Student: The target is the molybdopterin synthase sulfur carrier subunit from Chloroflexota: MDDHINLTVEFYGTSRQAADTSQLNIEIPSDNSVLWSDITTTLLEKLPGLAGKVIEVGSGCLVSSYAINLNGRHFINQEKTAFKDGDVLIIVPSMAGG

The starting nanobody, numbered sequentially along its chain, is: QVQLQESGGGLVQAGGSLRLSCAASGSISSDSALTWYRQAPGKQREWVATMLSSGIALYASSVEGRFTLSRDNAKNTVYLQMNSLKPEDTAVYYCNLEQDLDEYWGQGTQVTVSS

Predicted starting complex, target first:
Amino acid sequence: MDDHINLTVEFYGTSRQAADTSQLNIEIPSDNSVLWSDITTTLLEKLPGLAGKVIEVGSGCLVSSYAINLNGRHFINQEKTAFKDGDVLIIVPSMAGG
Amino acid sequence: QVQLQESGGGLVQAGGSLRLSCAASGSISSDSALTWYRQAPGKQREWVATMLSSGIALYASSVEGRFTLSRDNAKNTVYLQMNSLKPEDTAVYYCNLEQDLDEYWGQGTQVTVSS
């Protein structure tokens, strides 16, 4: 049984500049699914440039000028989503603010 | 080095259609993404649509169902087909290419939708 969830986060627009990379593959210990808070913990450890620019520091919420598309299929409310192995989170700028 | 050239803008009546082109000269990498932004007078630049290198197209909710991205790889060109145009679509439309950490912008093309 695989005890890890492997995810890919892809950055577009100003989030790519904040991340200083186009994507990050992350591996989180879990046997079925992970939450947004698990993902942001790893993202801020590996890509500290996201803090305050893409991910709000205290709350861990996605900054409102961004949105996440899941697997290239649809935009999600990441705080209500359980992510599974192989998921690709695509972060793009949105209309909300600049 | 990449240069981008937008074309296809113009004046059109509400309900009409336009097709914008963004032609790229130079080398395009496999991790590239091409994005259309627009900016209306007195407003911030707004994301419209992105063509990922995989061929997947993503759209802002304000244009989804009306705008369609397509790509002609032989010409290094991405098209934005804009149907059912509304006066609020009036803006300068910019194409943007991202590859690795490099970013390239076109000069913009004006789209004006009259009522």

Tutor: Every structure here, and every gain, loss or tie, is computed rather than measured.

Student: In the binder's CDR3, L101 rests against the target's D20 and T21. Is L101H predicted to enhance binding?

Tutor: No, predicted binding drops, so the starting design remains the reference. The mutant has no reliable pose. Perhaps leucine's flexible, nonpolar side chain fits this loop better than a polar ring.

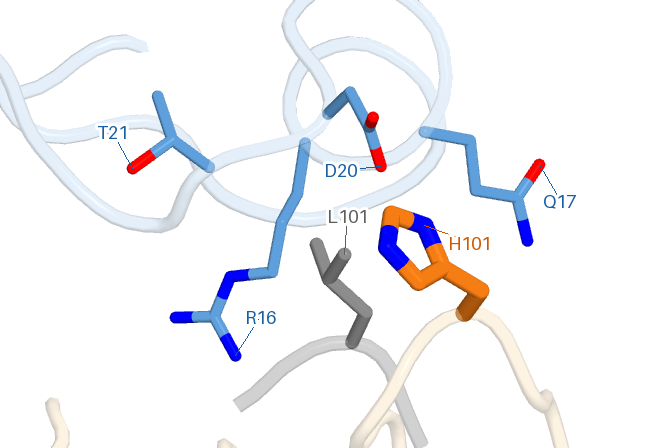
L101H near target R16, Q17, D20 and T21, with the old side chain gray, the new one orange and target residues blue. The close-ups each come from a single predicted structure, whose polar contacts are dashed; a bond that most other predictions lack is treated as absent in the text.

Student: L58, in CDR2, touches the target's N69. Would L58W bind any differently?

Tutor: Essentially no differently in the model, so the reference stays. The pose shifts, however. W58 lies against target F75 and V92, while binder W47 loses V92 and P93. Target R16 gains a salt bridge and backbone hydrogen bond with binder D31, plus contact with L101. The gains and losses may cancel.

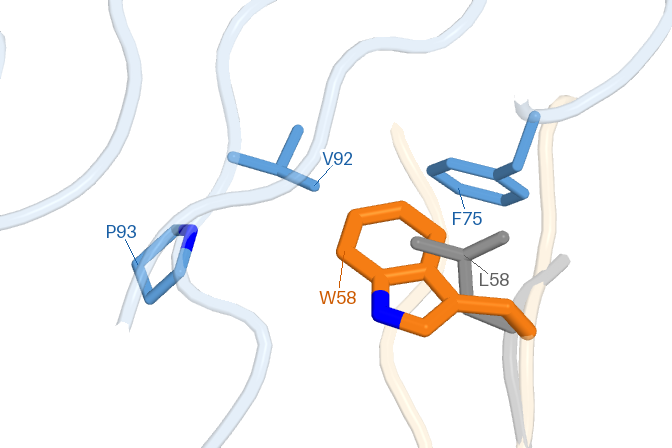
L58W near target F75, V92 and P93, with the old binder laid onto the new pose.

Student: I56, also in CDR2, sits against the target's G72. Is the I56L mutant a stronger or weaker binder?

Tutor: A weaker one by prediction, with no dependable pose. Leucine is the same size but branches farther from the backbone, so shape may matter against this glycine.

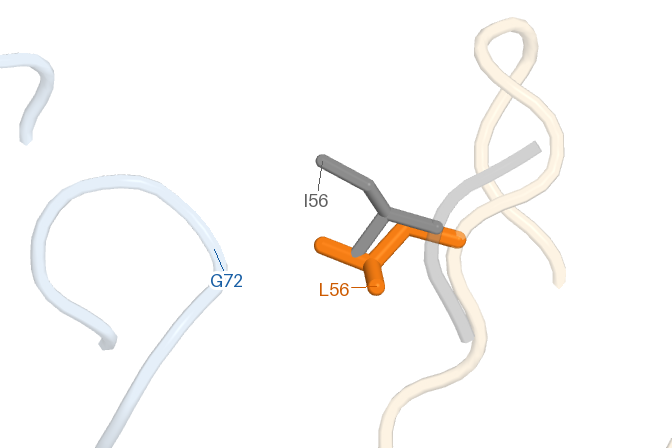
I56L beside target G72.

Student: Take I56V at that G72 contact, together with E98Y in CDR3. E98 hydrogen-bonds to the target's G13 backbone and touches G13 and R16. Is affinity expected to increase?

Tutor: No, a large decrease is expected, and the pose becomes uncertain. Tyrosine replaces a charged hydrogen-bond acceptor with a bulky ring, which could disrupt the G13 contact, but the two replacements cannot be judged separately.

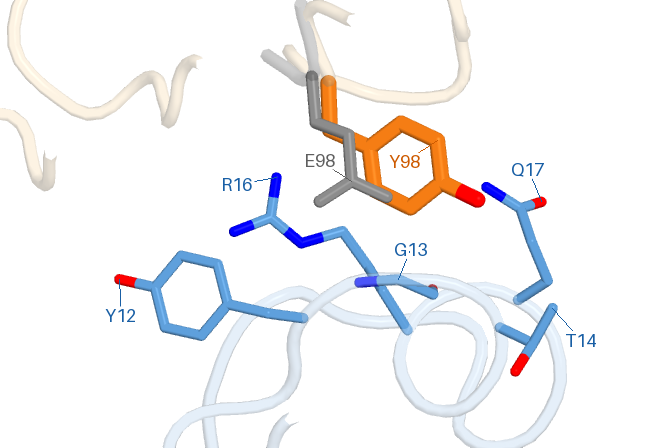
E98Y near target Y12, G13, T14, R16 and Q17, with the mutant laid onto the earlier design's pose.

Student: D100, in CDR3, makes a backbone hydrogen bond to the target's helical R16. What does D100G do to the strength of the complex?

Tutor: It strengthens the modelled complex greatly, and this mutant becomes the reference. G100 keeps the same bond, so the contacts alone don't explain the gain. Glycine may let the loop adopt a backbone shape that larger residues resist.

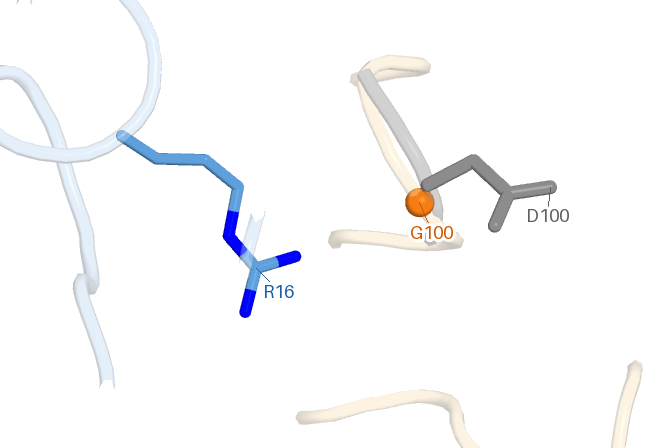
D100G beside target R16.

Student: Does pairing L58V, at the target's N69, with G100Q, at that bond to R16, reduce binding?

Tutor: Yes, predicted binding falls, and neither is kept. V58 still touches N69, and binder T50 and E98 pick up contacts with target Y12 and G13, respectively. But Q100 only grazes R16. The missing hydrogen bond is a plausible cause, though valine could contribute.

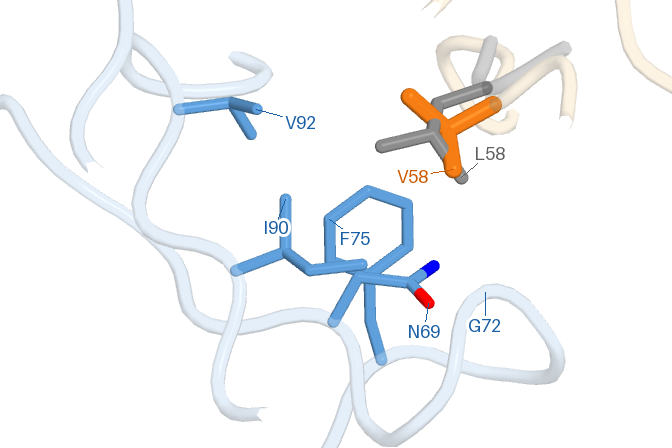
L58V near target N69, G72, F75, I90 and V92.

Student: Does I56T, at the contact with target G72, enhance predicted binding?

Tutor: No, it is about unaltered, and the reference stands. T56 still meets G72. Threonine branches near the backbone like isoleucine, suggesting that shape matters more than hydrophobicity. Valine shares that shape, but its result is clouded by E98Y.

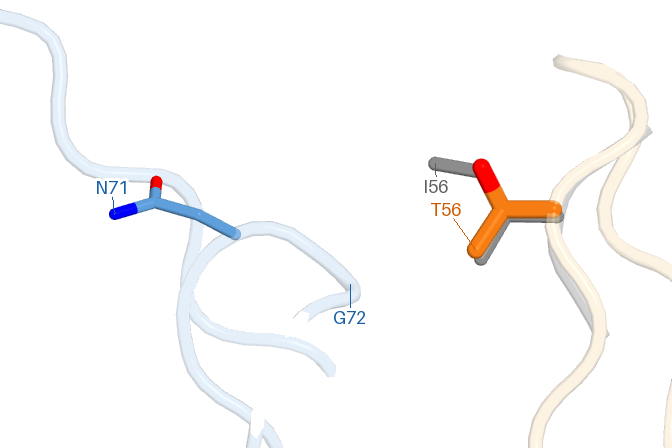
I56T near target N71 and G72.

Student: Would L58F, replacing the leucine against target N69, change binding?

Tutor: Yes, it is predicted to bind much more weakly, without a trustworthy pose. Size alone can't explain that, since the larger tryptophan is tolerated in the starting design. Possibly phenylalanine neither fits leucine's place nor supports tryptophan's shifted arrangement.

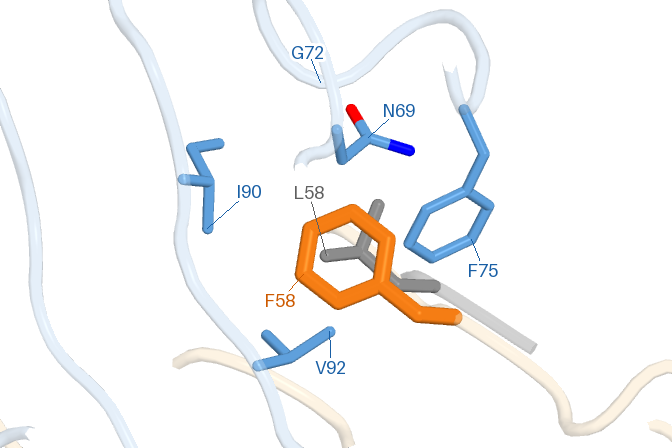
L58F near target N69, G72, F75, I90 and V92.

Student: S32, in CDR1, has no steady target contact, while I56 touches target G72. Does S32Y with I56T make a stronger or weaker binder?

Tutor: A stronger one in the prediction, and both replacements enter the reference. T56 keeps G72, and the binder's framework Y37 gains contact with target P93. Since I56T alone is neutral, the gain probably comes from S32Y or the combination. Y32 has no steady contact either, so any effect is presumably indirect.

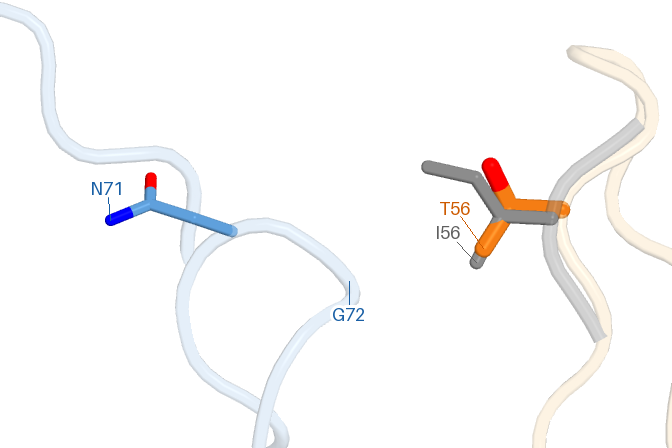
I56T, in the double mutant, near target N71 and G72.

Student: A57, in CDR2, makes no lasting contact with the target. Is A57G expected to increase affinity?

Tutor: No real change is expected, so alanine stays. G57 makes no lasting contact either, and the methyl group seems to matter little.

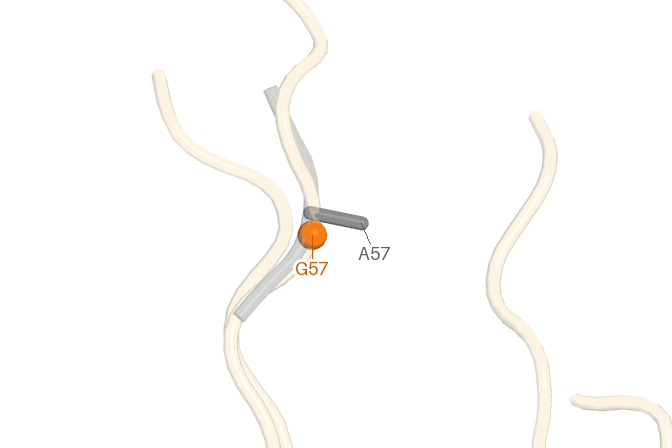
A57G, with no target residue close enough to draw.

Student: A33, in CDR1, lies against the target's Y12, on a strand. What does A33Y do to the complex?

Tutor: It weakens the predicted complex sharply, leaving no convincing pose. Alanine's methyl probably fills a tight space against Y12 that cannot hold a second ring.

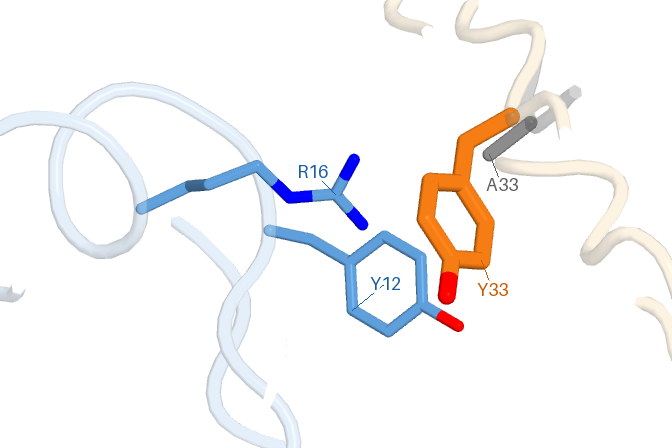
A33Y near target Y12 and R16, with the mutant laid onto the earlier design's pose.

Student: S53, in CDR2, only brushes the target's Y12. Does S53P reduce binding?

Tutor: No, it increases predicted binding, and joins the reference. P53 now packs against Y12, although binder L101 loses a backbone hydrogen bond to target Q17. Proline rings often sit well on aromatic side chains, and this one may also steady the loop.

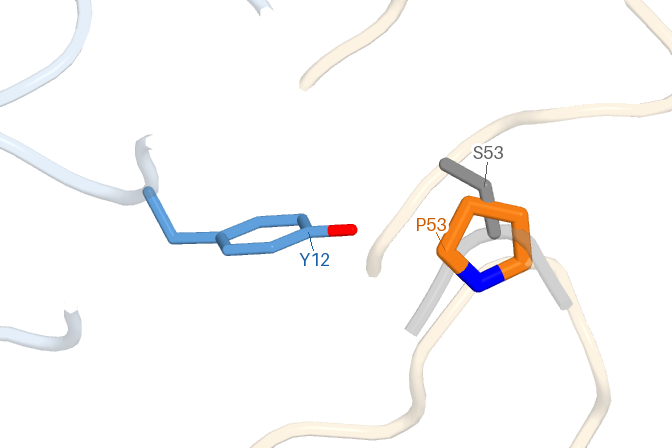
S53P beside target Y12.

Student: I28 and L34, in CDR1, both lack steady target contacts. Does I28V with L34M enhance binding?

Tutor: No, modelled binding stays about level, and the reference is unchanged. Neither new residue engages the target, and both remain hydrophobic, which likely limits the disturbance.

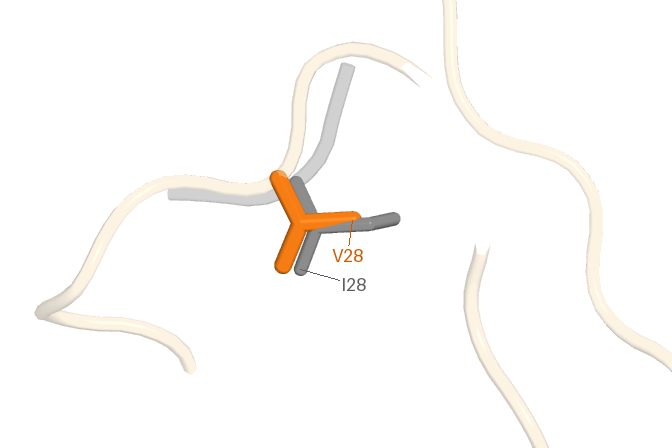
I28V, in the double mutant, with no target residue close enough to draw.

Student: E98 bonds to the target's G13 backbone and leans on R16. Would E98D bind any differently?

Tutor: Yes, far more weakly by prediction. Yet D98 keeps both contacts. In the binder's framework, E46 loses target M95 while W47 gains target S94. The shorter side chain might pull the binder out of position to reach G13, but the contacts don't fully explain so large a drop.

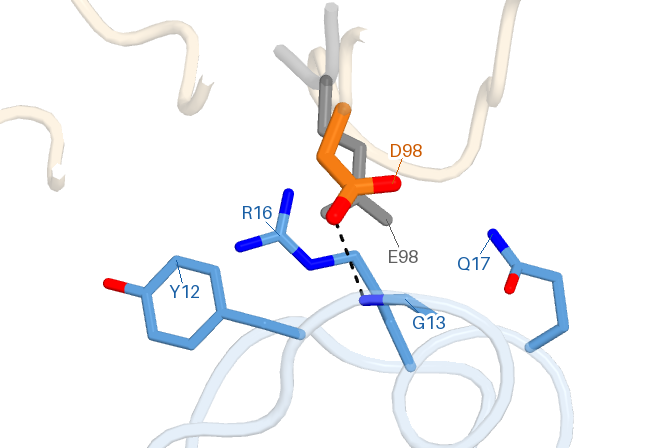
E98D near target Y12, G13, R16 and Q17.

Student: And I28V alone, where isoleucine has no steady hold on the target: stronger or weaker?

Tutor: Neither; it is predicted to bind equivalently and is not adopted. V28 also lacks a steady contact, so losing one carbon seems to cost little.

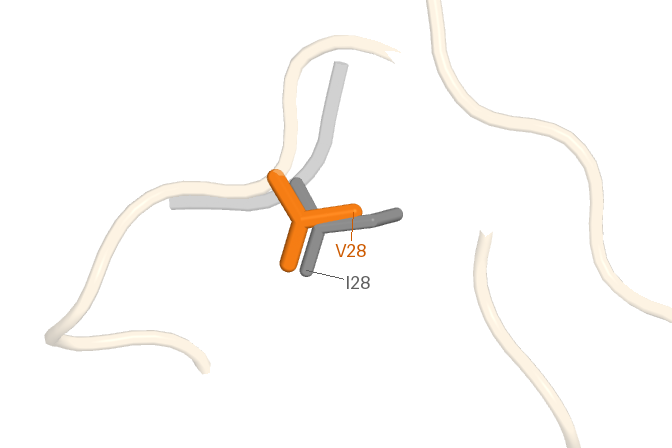
I28V alone, with no target residue close enough to draw.

Student: Is L34M alone, replacing a leucine without steady target contact, expected to increase affinity?

Tutor: No, little change is expected, and leucine stays. M34 doesn't engage the target either. The pair's neutral result therefore doesn't appear to hide opposing effects.

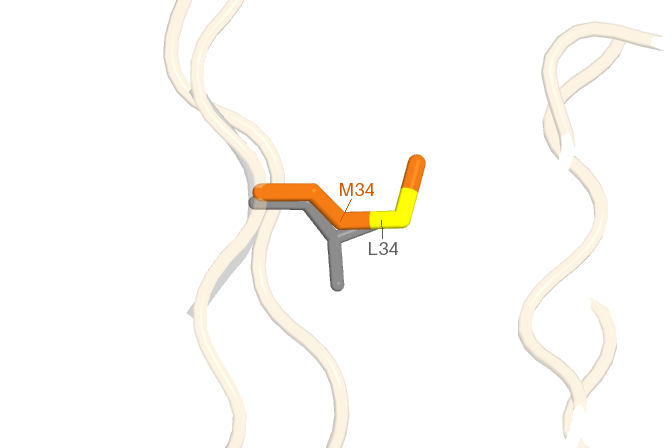
L34M, with no target residue close enough to draw.

Student: P53 rests on the target's Y12. What does P53G do to the complex?

Tutor: It weakens the computed complex, so proline stays. G53 has no steady target contact. Like serine, glycine offers Y12 little nonpolar surface and leaves the loop more flexible, and either could explain proline's advantage.

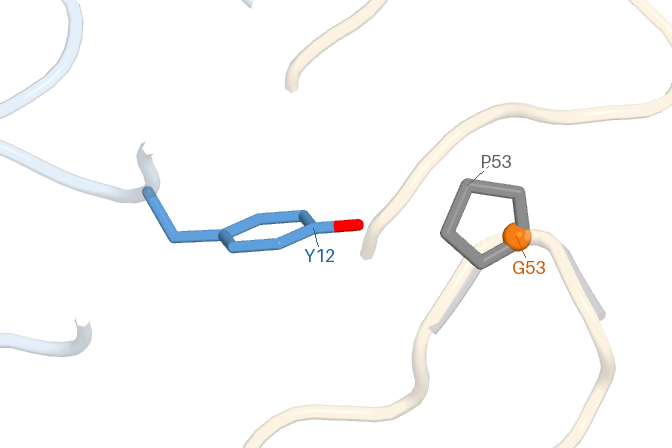
P53G beside target Y12.

Student: A33 also touches target Y12. Does A33P reduce binding?

Tutor: Yes, predicted binding falls steeply, and no pose is reliable. Proline is bulkier than alanine and removes a backbone hydrogen-bond donor, so it may crowd Y12 or distort CDR1. With A33Y, this suggests a site with little tolerance.

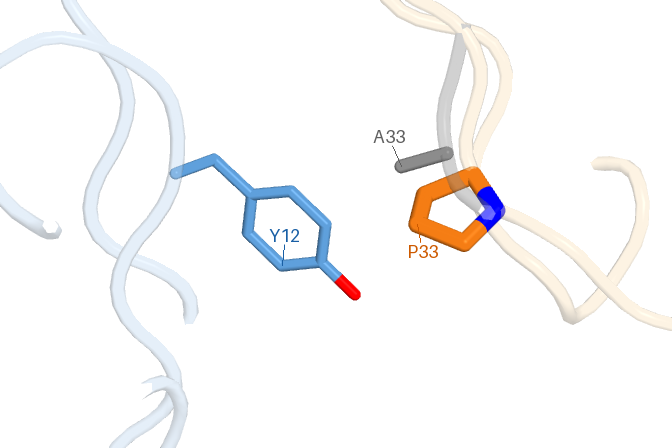
A33P beside target Y12.

Student: Which design comes out best overall?

Tutor: The one carrying S32Y, S53P, I56T and D100G. It is predicted to bind far better than the start, with a confidently modelled interface: QVQLQESGGGLVQAGGSLRLSCAASGSISSDYALTWYRQAPGKQREWVATMLPSGTALYASSVEGRFTLSRDNAKNTVYLQMNSLKPEDTAVYYCNLEQGLDEYWGQGTQVTVSS

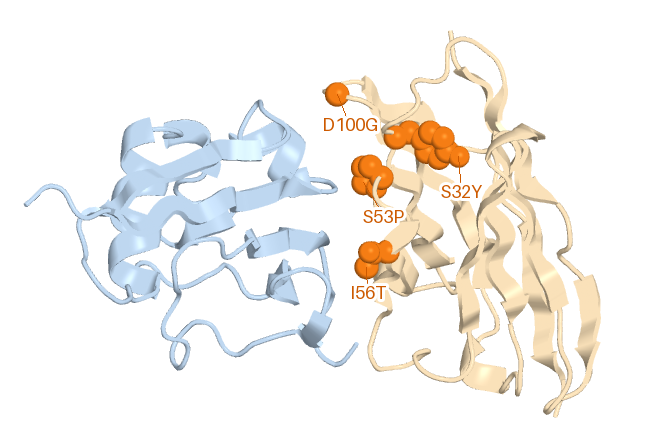
The whole final complex, with the target pale blue, the binder pale orange and side chains that differ from the start as orange spheres.

Student: What does this target want from a binder?

Tutor: Around the target's Y12, the predictions favor close nonpolar packing from a small alanine at binder position 33, leucine at 52 and proline at 53. At target G13 and R16, they favor the full reach of glutamate at 98 and glycine at 100, bonding through its backbone. Leucine at 101 covers target R16, D20 and T21.

Against target G72, isoleucine or threonine suits position 56, with L58 touching both G72 and N69. The binder's framework contributes too, though it goes unvaried: W47 meets target F75, V92 and P93, Y37 meets P93, and E46 meets M95. Tyrosine at 32 may help indirectly, while modest changes at 28, 34 and 57 matter little.

The predictions argue most strongly against tyrosine or proline at 33, phenylalanine at 58 and aspartate at 98, and also disfavor glycine at 53, leucine at 56 and histidine at 101.